Minibinder design against ribosomal protein L29

The target is 50S ribosomal protein L29 from Streptomyces.

Target sequence: MKILSLPMPSAIDSTEQDQEPTAAELNAIAAETPLIEAEVELLDVRIALMDRTPSELDKRRLRKALHRVLTARAALANRAVSGEAA

Starting binder: SEERKEELREIFREHLENMVNRVPEEDLEEALEVKDKAQEVVDEIDDEEILKKALREAARVEKEALKEGKSYLEALKEALEILEEGLEEERQ

Backbone model:
């Protein structure tokens, strides 16, 4: 079945995007996005390195990715303490 | 190897726990069900290459869903779908 109405300029249909997260959830997701990105990157690095014996460069990449996660977690905790008051 | 697969499963288990900890309380029960099912699928995928591919793609899909403004529960469901595709690929 073809549903594609090409005449539909399409920018318009994007108004029905998603279920409506609460404002609190949207704020949490936005605050946690850097942490999620760091976690996914760390996971990807760990998996990629299982295909080979890690070199010293590989070990540094892994430590860097881990540090990025820890830094992002600290930033998130700091935001929570600040209460996002402004 | 068996040790590598177990390490992959541990890595992803930690990831799933982190995601569930971020889910709002009203979605928590369903998120835990999705997590349990995802862990079962990950445990069932026996081919190391299929497992690696599925885990990397599942994590990527979660990230993209969250960047698009989807909920943590929705992101987990998309990840589960990817993992199930990996298991299906292994079976056929």
């Amino acid at each position: 079945m073809k549903i594609l109405s090409l005449p539909m300029p399409s920018a318009i249909d994007s108004t029905e995007q998603d279920q409506e997260p609460t404002a609190a959830e949207l704020n949490a997701i936005a605050a946690e996005t850097p942490l999620i990105e760091a976690e996914v990157e760390l996971l990807d690095v760990r998996i990629a390195l299982m295909d080979r014996t890690p070199s010293e460069l590989d070990k540094r990449r892994l430590r860097k990715a881990l540090h990025r996660v820890l830094t992002a977690r600290a930033a998130l905790a700091n935001r929570a303490v600040s209460g996002e008051a402004a | 190897s068996e040790e590598r697969k177990e390490e992959l499963r541990e890595i992803f288990r930690e990831h799933l726990e982190n995601m569930v900890n971020r889910v709002p309380e009203e979605d928590l029960e369903e998120a835990l069900e999705v997590k349990d099912k995802a862990q079962e699928v990950v445990d069932e995928i026996d081919d190391e290459e299929i497992l690696k591919k599925a885990l990397r793609e599942a994590a990527r899909v979660e990230k993209e869903a969250l960047k698009e403004g989807k909920s943590y529960l929705e992101a987990l469901k998309e990840a589960l779908e990817i993992l199930e595709e990996g298991l299906e690929e292994e079976r056929q």

All structures and binding effects here are computed, not measured, and may be mistaken.

The replacement I11D, in the binder's first helix, is computed to be strongly unfavorable. Ile11 rests against target Leu43 and Arg46, whereas the variant cannot be placed reliably on the target. The starting design may depend on that nonpolar contact, and it remains the running best.

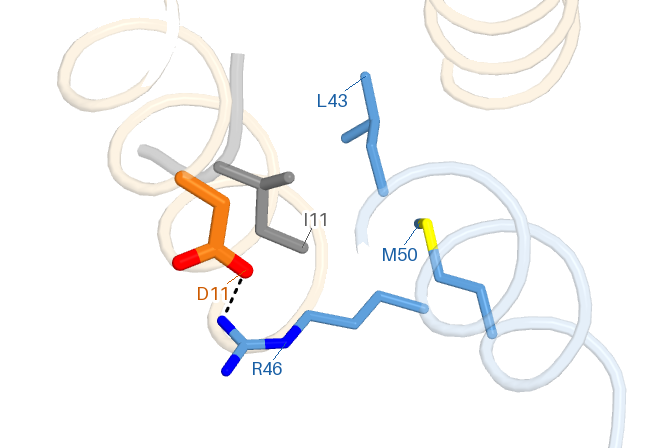
I11D beside target Leu43, Arg46 and Met50, with the old side chain gray, the new one orange and target residues blue. In every panel, a dashed line is a polar contact in that particular model; a bond that most other predictions lack is treated as absent in the text.

With R60K, in the third helix, the modelled interface improves. Arginine and lysine are both positive, and each only grazes target Val40, so the contacts do not explain the gain. Lys60 is carried forward.

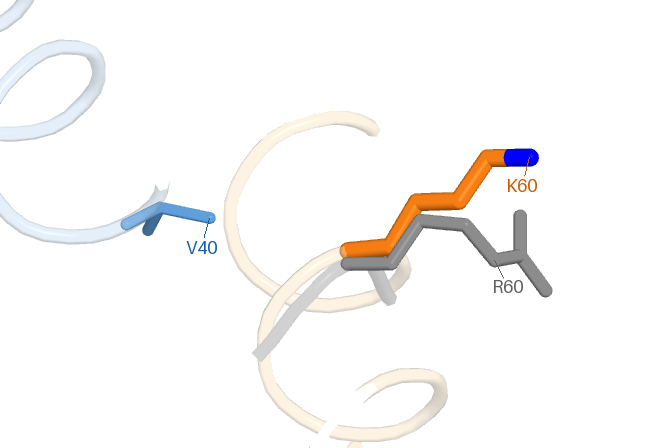
R60K near target Val40.

The pair R4V and A59P comes out ahead in the prediction and joins the running best. In the first helix, Arg4 hydrogen-bonds to the backbone of target Met50; Val4 gives up that bond and lies against Met50 and Asp51. In the third helix, Pro59 meets target Val40 and Leu43, which alanine hardly reaches. Binder Lys60 gains contact with target Asp44, while binder Phe12 leaves Leu43. Closer packing may outweigh proline's usual cost in a helix, though neither replacement is tested alone.

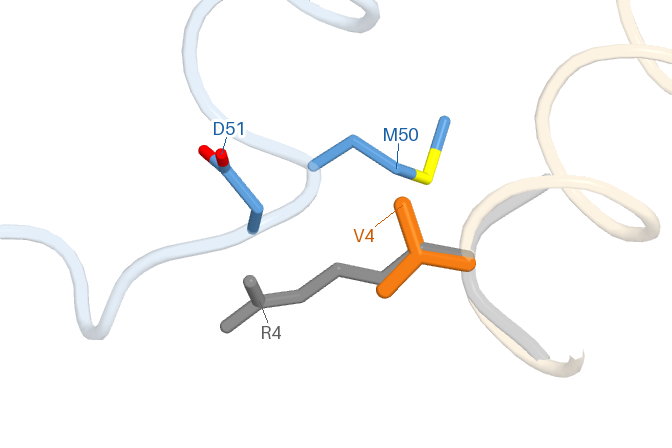
R4V with target Met50 and Asp51, the old binder overlaid on the new pose.

Together, P24K and Y72K are predicted to be deleterious. Pro24, in a loop, touches target Glu25, but Lys24 finds no steady partner. Tyr72, in the fourth helix, covers target Glu25, Ile29 and Ile36 and hydrogen-bonds to Glu32 and the Glu25 backbone. Lys72 offers only a salt bridge to Glu32, which binder Arg22 stops bridging, and binder Leu66 loses Ile29. The new charge pair seems a poor exchange for the lost packing.

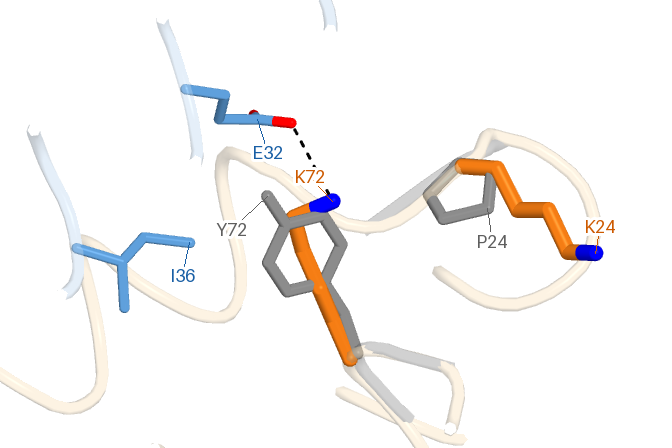
Y72K and P24K with target Glu32 and Ile36, the old binder overlaid on the new pose.

The variant with I11W and D27I comes out far behind in the prediction and has no dependable binding mode. Tryptophan may be too bulky for the place Ile11 occupies among target Leu43, Arg46 and Met50. Replacing Asp27 in the second helix removes a negative charge near target Glu25, but its effect cannot be separated out.

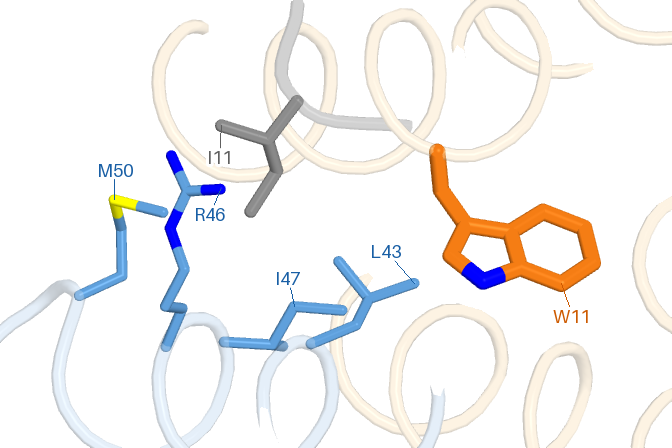
I11W with target Leu43, Arg46, Ile47 and Met50, the variant overlaid on the earlier pose.

With E14D and L66N, the modelled interface deteriorates sharply. In the first helix, Asp14 loses glutamate's faint contact with target Arg46. In the third, Leu66 lies on target Ile29 and Ile36; Asn66 keeps Ile36 but leaves Ile29 and hydrogen-bonds to target Thr33. The binder shifts, and its Arg22 and Pro24 part from target Glu32 and Glu25, respectively. A polar amide on a hydrophobic patch is a plausible cause, though E14D may contribute.

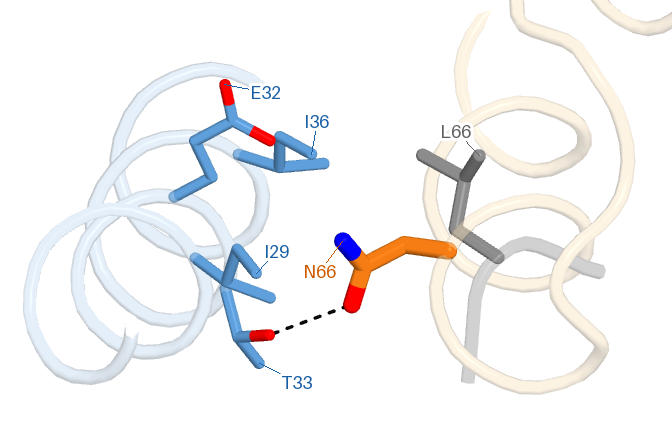
L66N among target Ile29, Glu32, Thr33 and Ile36.

Combining E7I, in the first helix, with P24T is computed to be highly unfavorable. Ile7 still touches target Met50 and Thr24 still touches target Glu25, so the direct contacts explain little. However, binder Tyr72 loses its hold on Glu25, and binder Arg22 its salt bridge to target Glu32. Proline's rigidity may help position this region.

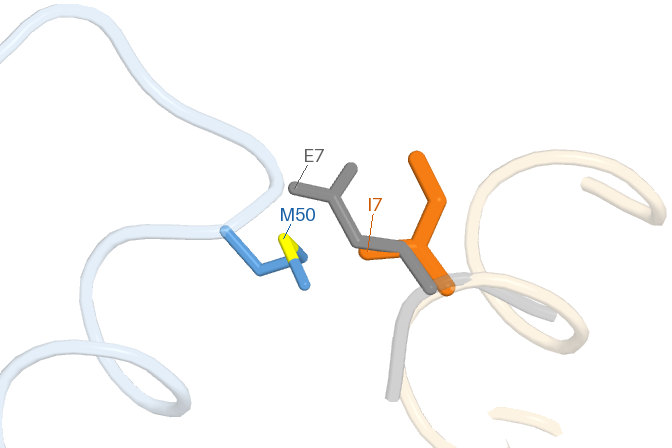
E7I next to target Met50.

H15F with K63L is predicted to be beneficial, and both enter the running best. In the first helix, His15 contacts target Leu43, and Phe15 extends to Val40 as well. In the third, Leu63 keeps lysine's contact with target Glu37 and also reaches Val40. Binder Met19 and Lys67 settle against target Ile36 and Glu37, respectively, although binder Tyr72 loses its hydrogen bond to target Glu32. The pair probably helps by burying more nonpolar surface around Val40.

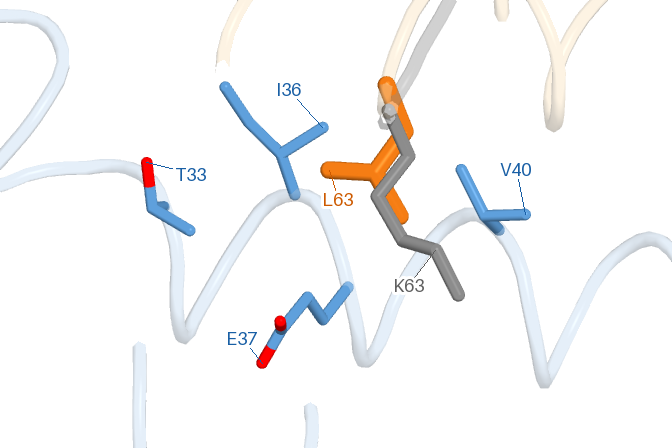
K63L with target Thr33, Ile36, Glu37 and Val40.

The replacements I11Y and F15L come out far behind in the prediction. Tyr11 keeps isoleucine's partners, but Leu15 loses target Val40 and only skims Leu43. Packing also lapses between binder Met19, Arg56 and Pro59 and target Ile36, Ala48 and Leu43, respectively. Enlarging one side chain while shrinking its neighbor may spoil the fit between the helices.

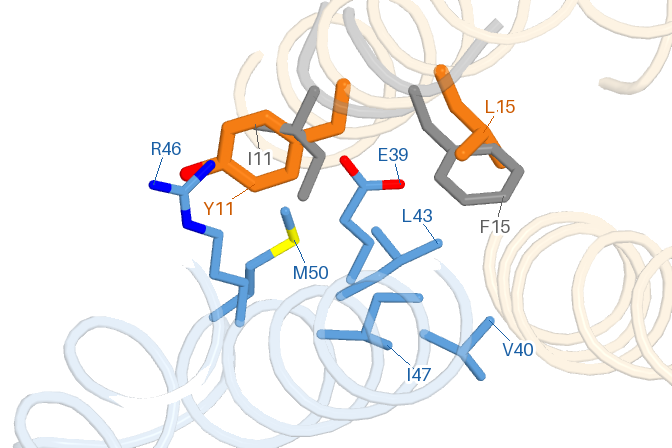
I11Y and F15L with target Glu39, Val40, Leu43, Arg46, Ile47 and Met50.

E14R is predicted to be strongly deleterious. Glu14 only brushes target Arg46, while Arg14 forms a salt bridge with target Glu39 and approaches the positive target Arg73. The binder docks differently, so the new bridge apparently comes at the expense of a better overall arrangement.

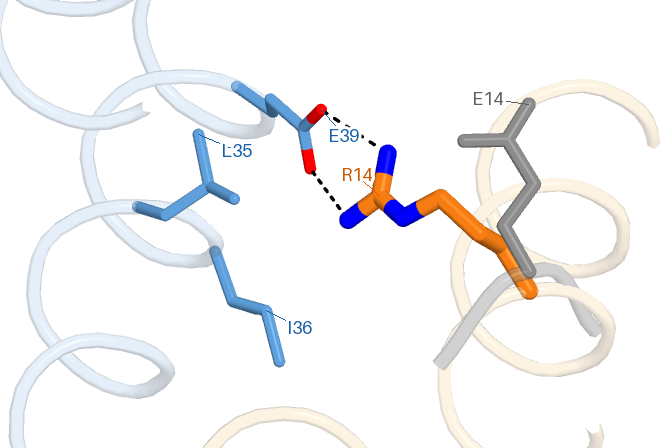
E14R with target Leu35, Ile36 and Glu39, the old binder overlaid on the new pose.

E7R with I11D is predicted to be neutral, and the running best stands. Arg7 touches target Met50 as glutamate does. Asp11 exchanges packing against target Leu43, Arg46 and Met50 for a salt bridge to Arg46, which may offset the loss.

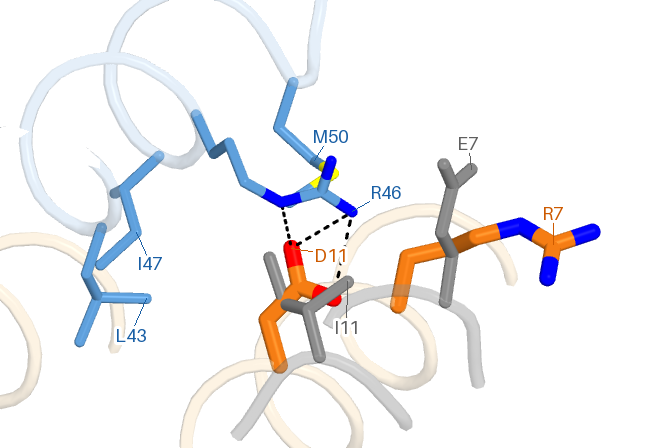
I11D and E7R with target Leu43, Arg46, Ile47 and Met50.

I11D alone comes out about level in the prediction and is not kept. Asp11 lies against target Arg46, and both it and binder Glu7 form salt bridges there. The same replacement is very costly in the starting design, so the packing gained since then may make Ile11 dispensable.

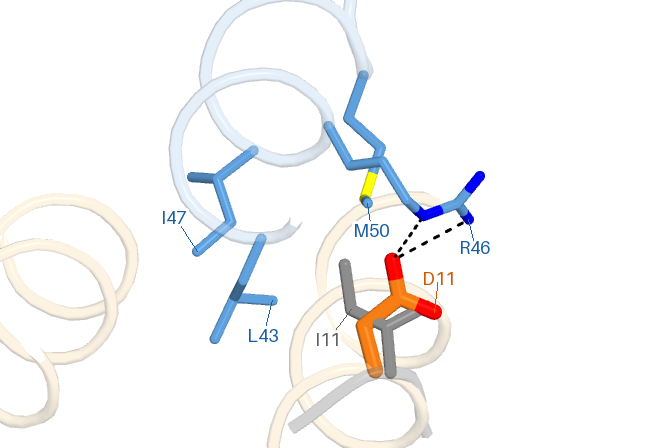
I11D beside target Leu43, Arg46, Ile47 and Met50.

With E74G, in the fourth helix, the modelled interface is essentially unchanged. Glutamate and glycine each scarcely reach target Gln19, suggesting a peripheral position. The running best keeps Glu74.

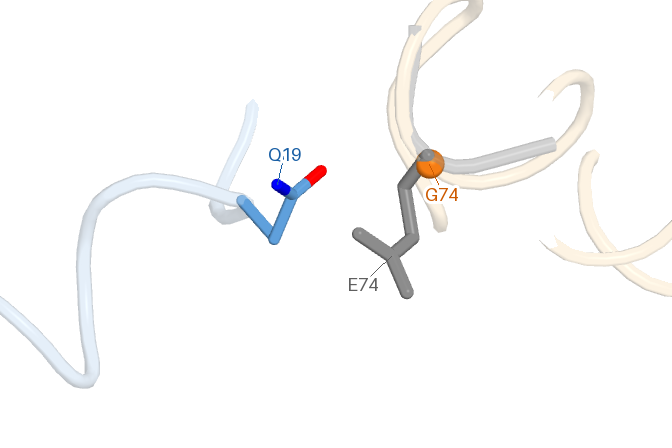
E74G near target Gln19.

R22N, in the first helix, is computed to be unfavorable. Arg22 lies across target Glu32 and Ile36 and forms salt bridges with Glu32 and Glu39. Asn22 merely touches Glu32, presumably lacking the length and charge needed. Renewed contacts from binder Phe12 to target Leu43 and from binder Tyr72 to Glu32 do not compensate.

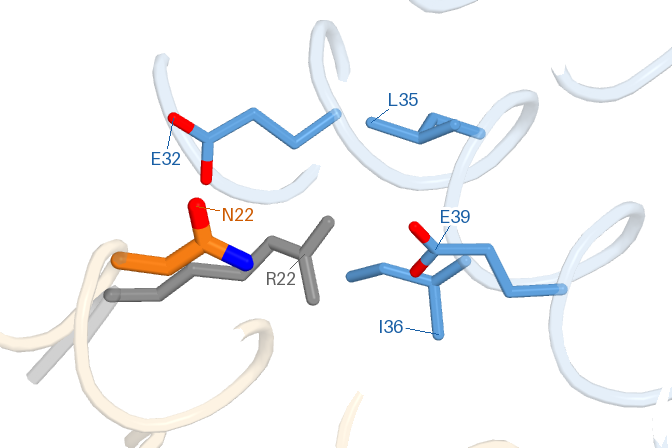
R22N with target Glu32, Leu35, Ile36 and Glu39.

L8A with E74G is predicted to be neutral, and neither is retained. In the first helix, Ala8 keeps target Met50 but gives up leucine's contact with Ile47, while Gly74 has no lasting partner. Binder Ile11 now reaches Ile47 and binder Phe15 reaches target Glu39, which may make up the difference.

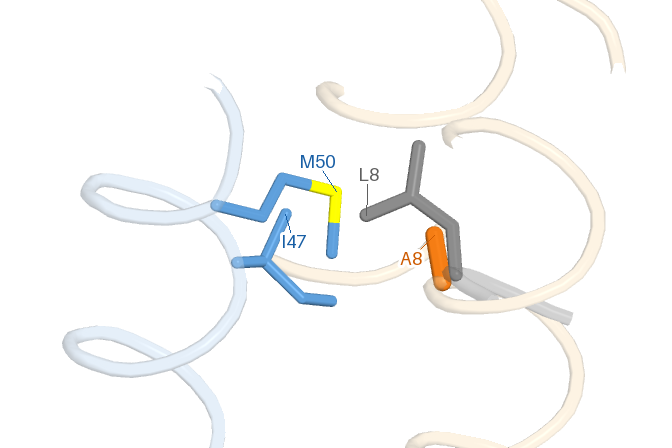
L8A beside target Ile47 and Met50.

With Y72M, the modelled interface deteriorates. Met72 keeps target Ile29 but loses tyrosine's packing against Glu25 and Ile36 and its backbone hydrogen bond with Glu25. Binder Asn18 gains a hydrogen bond to target Glu39, but binder Glu26 nears the like-charged Glu25, and binder Lys67 no longer rests on target Glu37. A flexible chain seems unable to replace the broad ring and its hydroxyl.

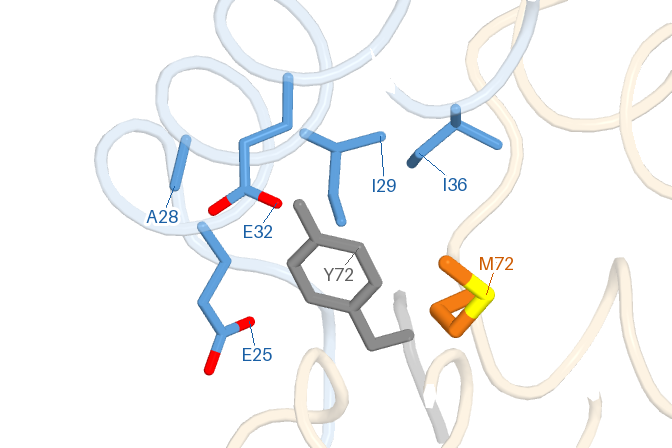
Y72M with target Glu25, Ala28, Ile29, Glu32 and Ile36.

The best design overall carries R4V, H15F, A59P, R60K and K63L. It comes out far ahead of the start in the prediction, with a confidently modelled interface.

Final binder: SEEVKEELREIFREFLENMVNRVPEEDLEEALEVKDKAQEVVDEIDDEEILKKALREAPKVELEALKEGKSYLEALKEALEILEEGLEEERQ

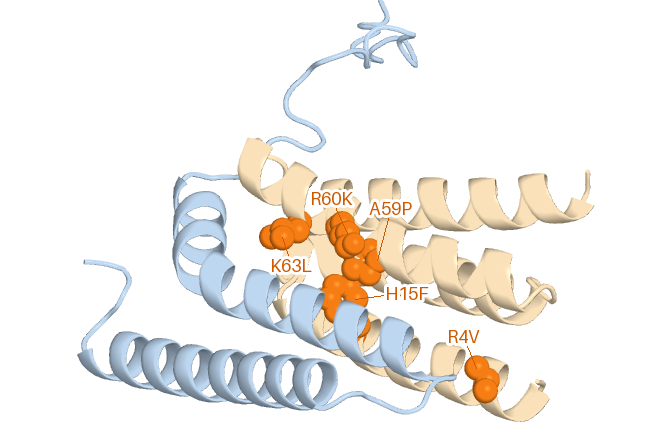
The final complex, with the target pale blue, the binder pale orange and side chains that differ from the start as orange spheres.

The predictions favor a binder that covers the hydrophobic stripe of target Ile29, Ile36, Val40, Leu43, Ile47 and Met50. That means aromatic rings at binder positions 15 and 72, leucines at 63 and 66, and compact nonpolar residues at 4 and 59, with Pro24 retained, although most of this evidence comes from paired replacements. Along the stripe's acidic edges, they favor long positive side chains: binder Arg22 for target Glu32 and Glu39, and, judging from contacts, binder Lys67 for target Glu37, binder Arg56 and Lys60 for target Asp44, and binder Lys52 for target Asp51.

Binder positions 8 and 74 tolerate small residues in the models, and position 11 accepts aspartate opposite target Arg46 once the other gains are in place. The predictions argue against arginine at 14, a short neutral residue at 22 and loss of the ring at 72, and less directly against large aromatics at 11 or a polar residue at 66. A new salt bridge is not expected to improve binding when it costs packing or displaces the binder.